# Redesigning a two-helix contact surface on a Nudix hydrolase domain

The target is a Nudix hydrolase domain-containing protein from Rhodospirillales; enzymes of this superfamily typically cleave nucleoside diphosphates linked to another group. The binder is a 93-residue helical minibinder. Every structure, and every verdict on binding below, was computed; none was measured in a laboratory.

Target sequence: MGGFVQDHMVVDPALQHQVIARVIAARIADQPAQAVQFLGLVELPDGQVVQLFARHAADAVLIDEAGQVVLVTRRFSPGAGLLAVPGGFIDEIDGVVEIAAAAAAREAMEETGIDPALLRRVGCTPIGRRAFNRPFDIRCAWNDPPGTVIQKGDLFSVSAQAFCFRIPGNLNHIHLQAGDDAKAVSIHAINHLTPELFAVPDHLTMIHAAMQGLR

Starting binder sequence: DEDLRDELFDAYLALYAAIRRLSPDERRQIRKLMNLLMRFADENPNARSYRAVIAILRIIARAVRSGNLDEILRLSSDEIIDLLEDRARRIRR

Folding the sequences together gives this model.
Amino acid sequence: MGGFVQDHMVVDPALQHQVIARVIAARIADQPAQAVQFLGLVELPDGQVVQLFARHAADAVLIDEAGQVVLVTRRFSPGAGLLAVPGGFIDEIDGVVEIAAAAAAREAMEETGIDPALLRRVGCTPIGRRAFNRPFDIRCAWNDPPGTVIQKGDLFSVSAQAFCFRIPGNLNHIHLQAGDDAKAVSIHAINHLTPELFAVPDHLTMIHAAMQGLR
Amino acid sequence: DEDLRDELFDAYLALYAAIRRLSPDERRQIRKLMNLLMRFADENPNARSYRAVIAILRIIARAVRSGNLDEILRLSSDEIIDLLEDRARRIRR
Repeated sequence: MGGFVQDHMVVDPALQHQVIARVIAARIADQPAQAVQFLGLVELPDGQVVQLFARHAADAVLIDEAGQVVLVTRRFSPGAGLLAVPGGFIDEIDGVVEIAAAAAAREAMEETGIDPALLRRVGCTPIGRRAFNRPFDIRCAWNDPPGTVIQKGDLFSVSAQAFCFRIPGNLNHIHLQAGDDAKAVSIHAINHLTPELFAVPDHLTMIHAAMQGLR
Repeated sequence: DEDLRDELFDAYLALYAAIRRLSPDERRQIRKLMNLLMRFADENPNARSYRAVIAILRIIARAVRSGNLDEILRLSSDEIIDLLEDRARRIRR
């Protein structure tokens, strides 16, 4: 799965591999000190030197006792019409970074409409960290990390932490409603899912890890 | 304690839901306070700290429901940390 995106372009597959290697080498902490973390400089194939950042995210795997999971259908590119676990970027407000687990819970509530009381029954269980091979965004309009000026053309790689929320009972018996950023919310039997259904195939890997690692 | 961690997330999510009715500026300021509170709990994973954060999250939620946010919105980050430390010291395990 290489780069893509009408608005966020991966320029070169070889560059993509180098960026992933740098994200892995950065040994990103479980709780980031910054929502957007500077990872160093990258030389593009044309000789330009740009900045590379990790954009930190949190994902929520909402599973039940019947082997089902809550997924959203993406509204927009990249991956419009494909499935994803709920999730999103970790917020930072005036230098105060959101806790990754809290961001996962917040995104779950925002994207699926799930009652917060149901999320609290187990709290969250960390599944693991993954540096996703996401398309790099060459348009950077977000707030700068302290001490760094983000410029148009700088590169981002998404670094996501996943958390499991074990919802009591059967998901088909609870009220869910897709948030503004999702086309739909739906419940899926985990054993029917395949990687090609997902905008980010690693989401299925994380769902399987949640099922196996929660004990 | 998992019960306290669950109670912490309950208080957090309840407040997050409650602030949706506030102005964008008010939501941003309350979200910043929520981030500070949750970070304090993460950095101090003990019962006294969890209870202090839960109590303050609930105080903020009451202020949101009653429309009495002015005093809370004036607090600085340092004042919030001081409040948390004072409350945690006074809470018995």

In the starting model, the binder's first two helices made all the contacts. On helix 1, Phe9, Tyr12, Leu13 and Tyr16 lay along the target's helical surface, from Ala101 to Leu119, while Asp10 paired with the target's Arg120. On helix 2, Arg28, Arg31 and Lys32 faced an acidic stretch of loop containing the target's Asp91, Asp94 and Glu98. Further along, Asn35, Leu36, Met38, Arg39 and Asp42 met the loop from Val96 to Ile99. Each round altered one or two residues of the incumbent, the best design so far.

## Round 1: Arg28 to Leu and Asn35 to Tyr

The variant with both changes was predicted to bind the target far worse, and the incumbent stayed. In the incumbent, Arg28 formed a salt bridge with the target's Asp94 and rested on Ile93. The side chain of Asn35 hydrogen-bonded to the backbone of Val96 and touched Val97 and Glu98. The new side chains could not be placed with confidence. Losing a positive charge beside Asp94 probably hurt, but the pair can't be separated here.

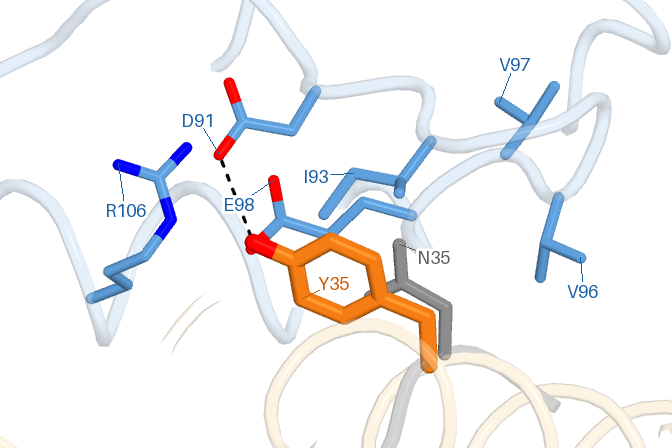
Asn35 to Tyr on the binder, old side chain in gray and new in orange, with the target's Asp91, Ile93, Val96, Val97, Glu98 and Arg106 in blue. Throughout, dashed lines are the polar contacts of just the one model drawn; the text counts only contacts that most of the models share.

## Round 2: Arg31 to Gln

This change was worth a look because it was predicted to impair binding to the target, and it was not carried forward. Arg31 had bridged two acids on the target, Asp91 and Glu98, despite sitting near the like-charged Arg106. Glutamine's position was not modelled reliably. It is polar but uncharged, so the likeliest cost was the loss of both salt bridges.

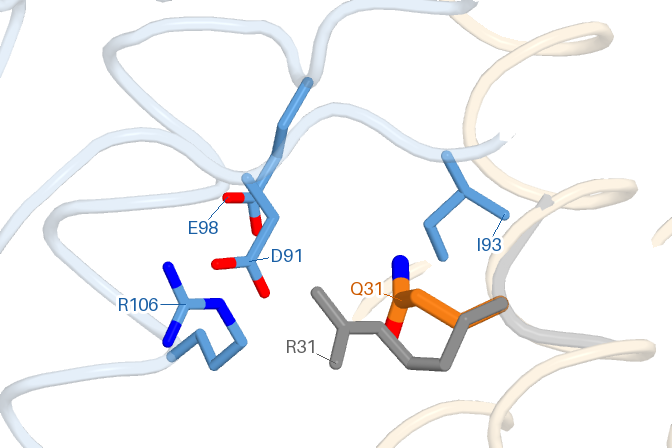
Arg31 to Gln on the binder, near the target's Asp91, Ile93, Glu98 and Arg106.

## Round 3: Asp42 to Tyr and Leu83 to Ile

With these two changes, the complex was expected to form more readily, and both passed into the incumbent. Asp42, on helix 2, had rested on the target's Ile99; Tyr42 kept that contact and added one with Gln31. Residue 83, on helix 5, had no steady contact with the target before or after. The larger aromatic surface at 42 may explain the gain, though the changes were never tested apart.

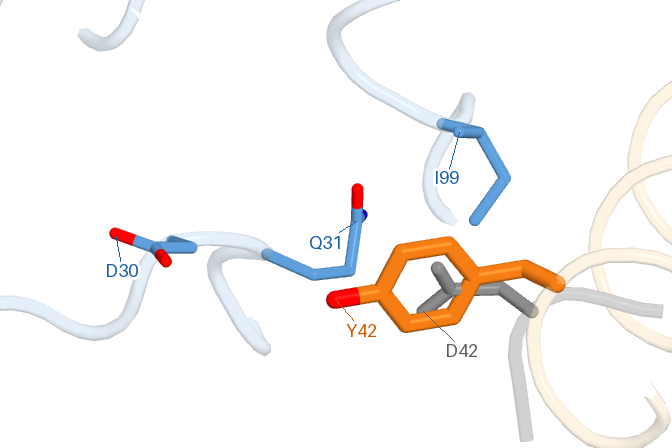
Asp42 to Tyr on the binder, near the target's Asp30, Gln31 and Ile99.

## Round 4: Lys32 to Arg

Taken alone, this change was predicted to make the binder hold the target less tightly than the incumbent, so lysine stayed. Lys32 touched the target's Ile93, Asp94 and Val96 and formed a salt bridge with Asp94. Arginine kept the touches but not the salt bridge, although its charge is the same. Over on helix 1, Leu13 gained contact with the target's Arg120 and lost Pro116. The missing salt bridge is a plausible cause.

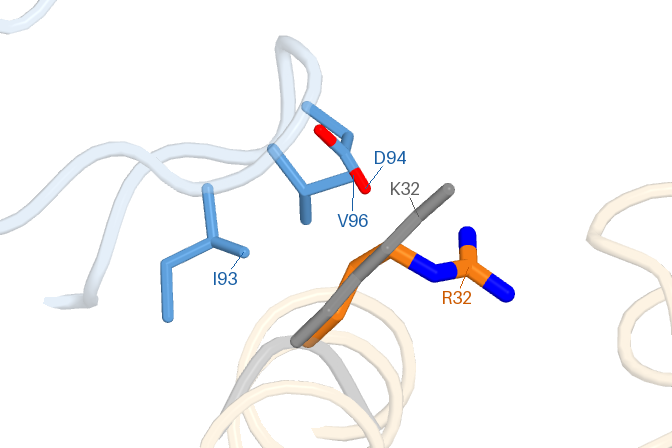
Lys32 to Arg on the binder, near the target's Ile93, Asp94 and Val96.

## Round 5: Arg28 to Leu

The leucine variant was predicted to bind the target worse and was set aside. This was one half of the first round's pair, now on its own. Leu28 still rested on the target's Ile93 but had nothing to offer Asp94. Since the greasy contact survived and the salt bridge did not, the lost charge is the likely reason.

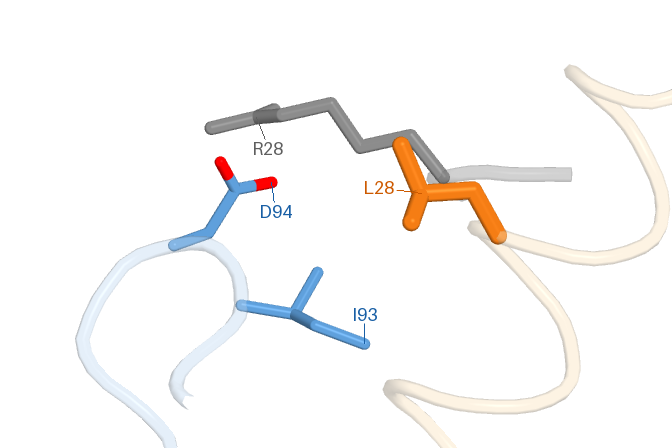
Arg28 to Leu on the binder, near the target's Ile93 and Asp94.

## Round 6: Tyr12 to Ile and Lys32 to Ile

This pair was worth a look because it was predicted to impair binding severely, and neither change was kept. Tyr12 had hydrogen-bonded to the target's Glu98 and lain against Ala102; Lys32 had its salt bridge with Asp94. Neither isoleucine could be placed with confidence. Isoleucine can replace neither the hydrogen bond nor the charge, which may account for the fall, but the two losses can't be weighed separately.

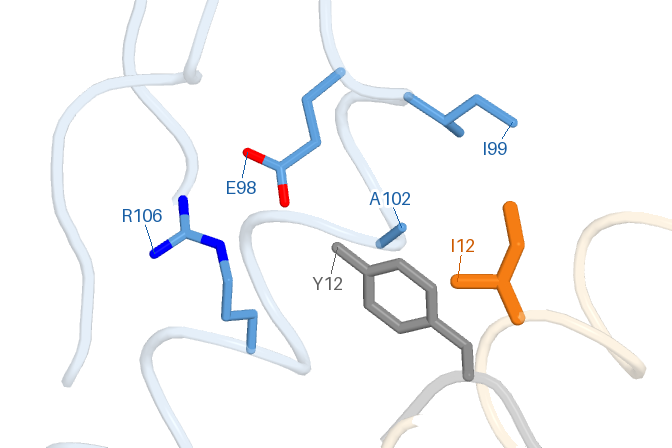
Tyr12 to Ile on the binder, near the target's Glu98, Ile99, Ala102 and Arg106.

## Round 7: Leu36 to Phe

With phenylalanine at 36, the complex was expected to form less readily, so leucine remained. Leu36 sat midway along helix 2, against the target's Val96, and Phe36 touched the same residue. The contact list therefore doesn't explain the loss. Phenylalanine's greater bulk may simply have been harder to accommodate.

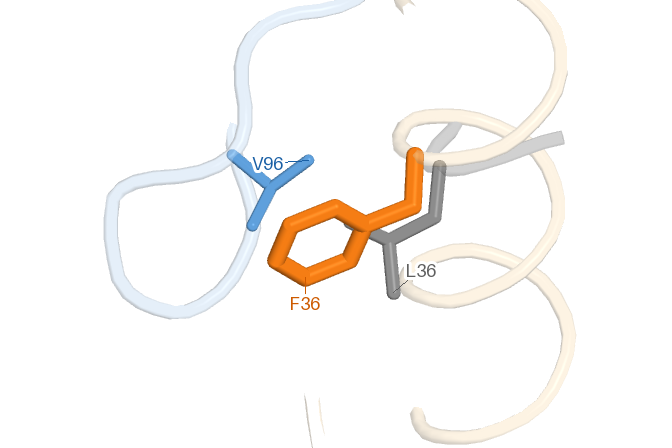
Leu36 to Phe on the binder, near the target's Val96.

## Round 8: Leu13 to Ile

Taken alone, this change was predicted to make the binder hold the target much more tightly than the incumbent, and Ile13 was carried forward. Leu13 had touched the target's Ala105, Met109, Pro116 and Leu119; Ile13 kept all four and added Arg120. Nearby, Ala14 also reached Arg120 and Ala17 reached Pro116, while the side chain of Arg39 gained a hydrogen bond to the backbone of Val97. Tyr12 lost its hydrogen bond to Glu98. The two residues are equally greasy and similar in size, so the benefit probably came from isoleucine's different shape.

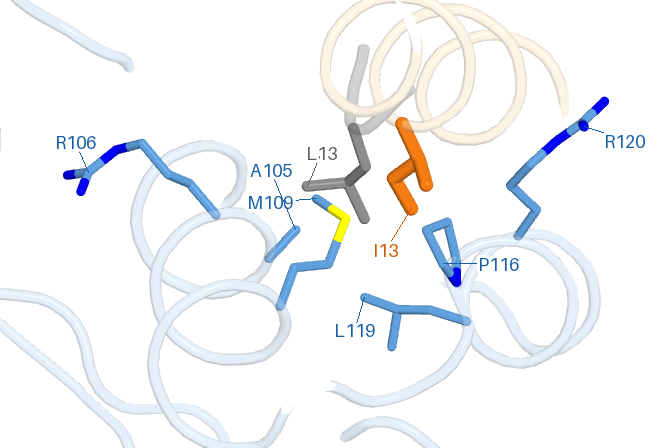
Leu13 to Ile on the binder, near the target's Ala105, Arg106, Met109, Pro116, Leu119 and Arg120.

## Round 9: Lys32 to Leu

The leucine variant was predicted to bind about as well as the incumbent, no gain and no loss, so Lys32 stayed. Leu32 kept lysine's contacts with the target's Ile93, Asp94 and Val96 but gave up the salt bridge with Asp94. Arg39 also lost its contact with Val97. Greasy contact with Ile93 and Val96 may have made up for the missing charge.

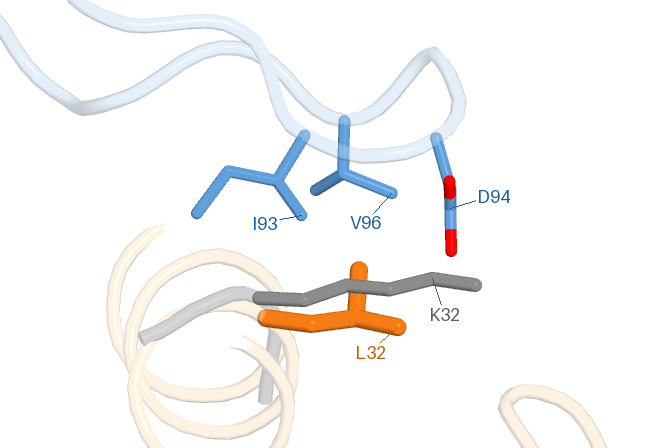
Lys32 to Leu on the binder, near the target's Ile93, Asp94 and Val96.

## Round 10: Asp10 to Lys

This change was worth a look because it was not predicted to move binding noticeably, and Asp10 was retained. Asp10 had a salt bridge with the target's Arg120, a hydrogen bond to it from its own backbone, and direct contact. Lys10 kept only the contact, now between two positive charges. That should have cost something, and the contacts don't show why it didn't.

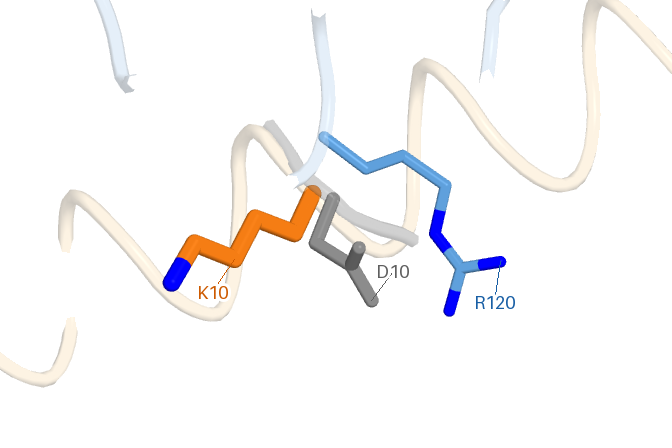
Asp10 to Lys on the binder, near the target's Arg120.

## Round 11: Tyr16 to Leu and Arg31 to Glu

With these two changes, the complex was expected to form far less readily, and neither was adopted. Tyr16 had touched the target's Arg106, Met109 and Glu110 and hydrogen-bonded to Glu110; Leu16 kept only Arg106 and Met109. Arg31 had bridged Asp91 and Glu98, whereas Glu31 made just a faint contact with Ile93. Ile13's contact with Met109, Arg28's salt bridge and Arg39's hydrogen bond to the backbone of Pro32 also went. Placing a negative charge beside two acids probably contributed, but the share of each change is unknown.

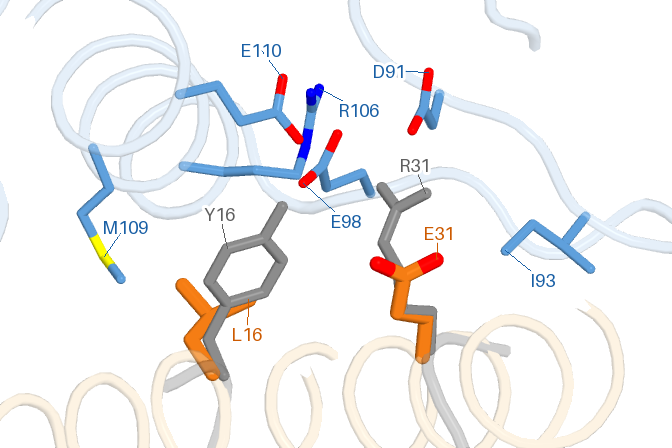
Tyr16 to Leu and Arg31 to Glu on the binder, near the target's Asp91, Ile93, Glu98, Arg106, Met109 and Glu110.

## Round 12: Ile13 to Met and Arg28 to Val

Taken by itself, this double variant was predicted to hold the target much less tightly than the incumbent, which stood. Met13 kept most of isoleucine's contacts but lost the target's Arg120. Val28 lost the salt bridge with Asp94 and only grazed Ile93. Arg39 also lost its hydrogen bonds to the backbones of Pro32 and Val97. The missing charge at 28 is a likely part of the cause; methionine's part is unresolved.

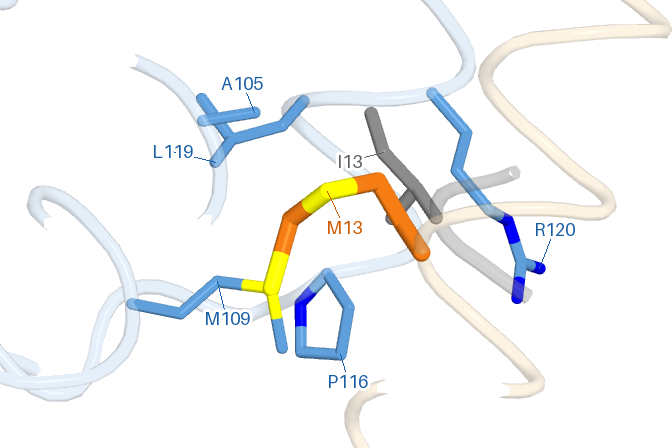
Ile13 to Met on the binder, near the target's Ala105, Met109, Pro116, Leu119 and Arg120.

## Round 13: Phe9 to Val and Arg39 to Phe

The variant with both changes was predicted to bind the target far worse and was dropped. Phe9 had lain against the target's Ala101 and Ala102; the smaller Val9 made only slight contact with Ala101 and Ala105. Arg39's side chain had hydrogen-bonded to the backbones of Pro32 and Val97, and Phe39 kept little more than a brush with Ile99. Tyr12 regained its hydrogen bond to Glu98, evidently not enough to compensate. Phenylalanine's inability to replace those hydrogen bonds may be one reason.

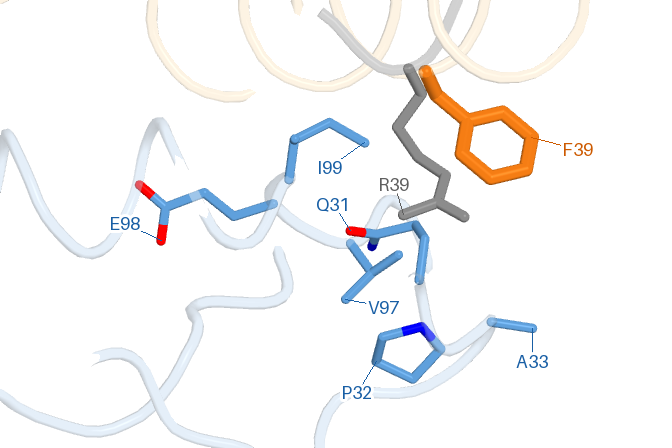
Arg39 to Phe on the binder, near the target's Gln31, Pro32, Ala33, Val97, Glu98 and Ile99.

## Round 14: Lys32 to Arg and Arg87 to Ala

This pair was worth a look because it was not predicted to shift binding appreciably, and the incumbent was left alone. Arg32 again kept contact with the target's Ile93, Asp94 and Val96 without the salt bridge. Residue 87, on helix 5, had no steady contact with the target either way. The same arginine had looked worse before Ile13 was in place; whether that background or the change at 87 made the difference is unclear.

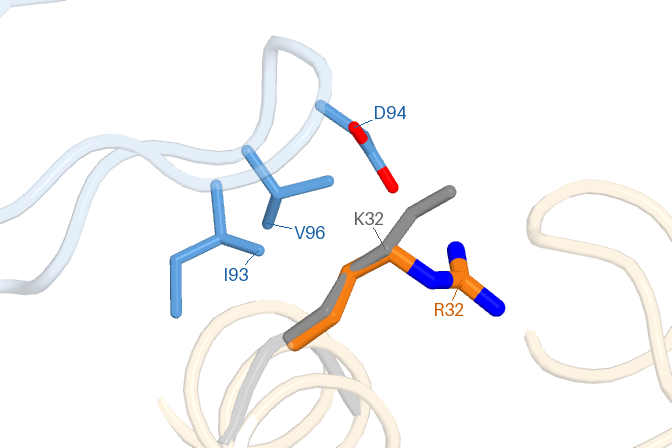
Lys32 to Arg on the binder, near the target's Ile93, Asp94 and Val96.

## Round 15: Phe9 to Met and Leu36 to Val

With these two changes, the complex was expected to form more readily, and both entered the incumbent. Met9 kept Phe9's contact with the target's Ala101 but lost Ala102. Val36 rested on Val96, as Leu36 had. The contacts don't explain the improvement, and neither change was tried alone.

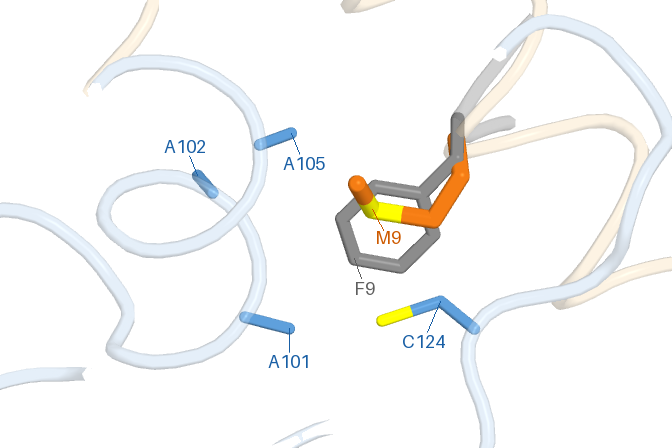
Phe9 to Met on the binder, near the target's Ala101, Ala102, Ala105 and Cys124.

## The final design

The overall best was the design from round 15, predicted to bind far better than the start. It carries Phe9 to Met, Leu13 to Ile, Leu36 to Val, Asp42 to Tyr and Leu83 to Ile.

Final binder sequence: DEDLRDELMDAYIALYAAIRRLSPDERRQIRKLMNVLMRFAYENPNARSYRAVIAILRIIARAVRSGNLDEILRLSSDEIIDILEDRARRIRR

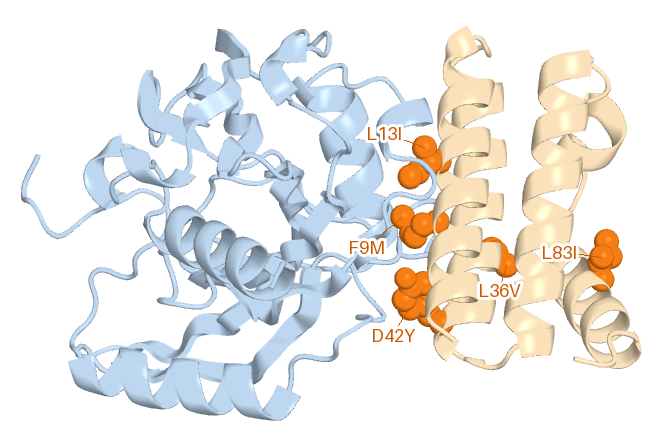
The whole final complex, with the target in pale blue, the binder in pale orange and the side chains that differ from the start as orange spheres.

## What this target wants from a binder

The predictions favor positive charge facing the target's acidic loop. Arg28 and Arg31 matter most there: leucine at 28 and glutamine at 31 each looked worse alone, so avoid neutral or acidic replacements. Position 32 is more forgiving, since leucine matched lysine, though arginine gave mixed results and isoleucine appeared only in a losing pair.

Against the target's helices, position 13 favors a compact, branched greasy residue, with isoleucine clearly ahead of leucine. Tyr12 and Tyr16 are best left alone, with some doubt, because each was replaced only within a losing pair. Methionine at 9 came with a gain and valine with a loss, but both had partners. Position 10 tolerated a reversal of charge.

Along the Val96 to Ile99 loop, avoid phenylalanine at 36; valine is promising but was not isolated. Asn35 and Arg39 offer side-chain hydrogen bonds to the target's backbone, and keeping them is prudent, though their replacements too were tested only in pairs. Tyrosine at 42 is probably useful for its added contact with Gln31.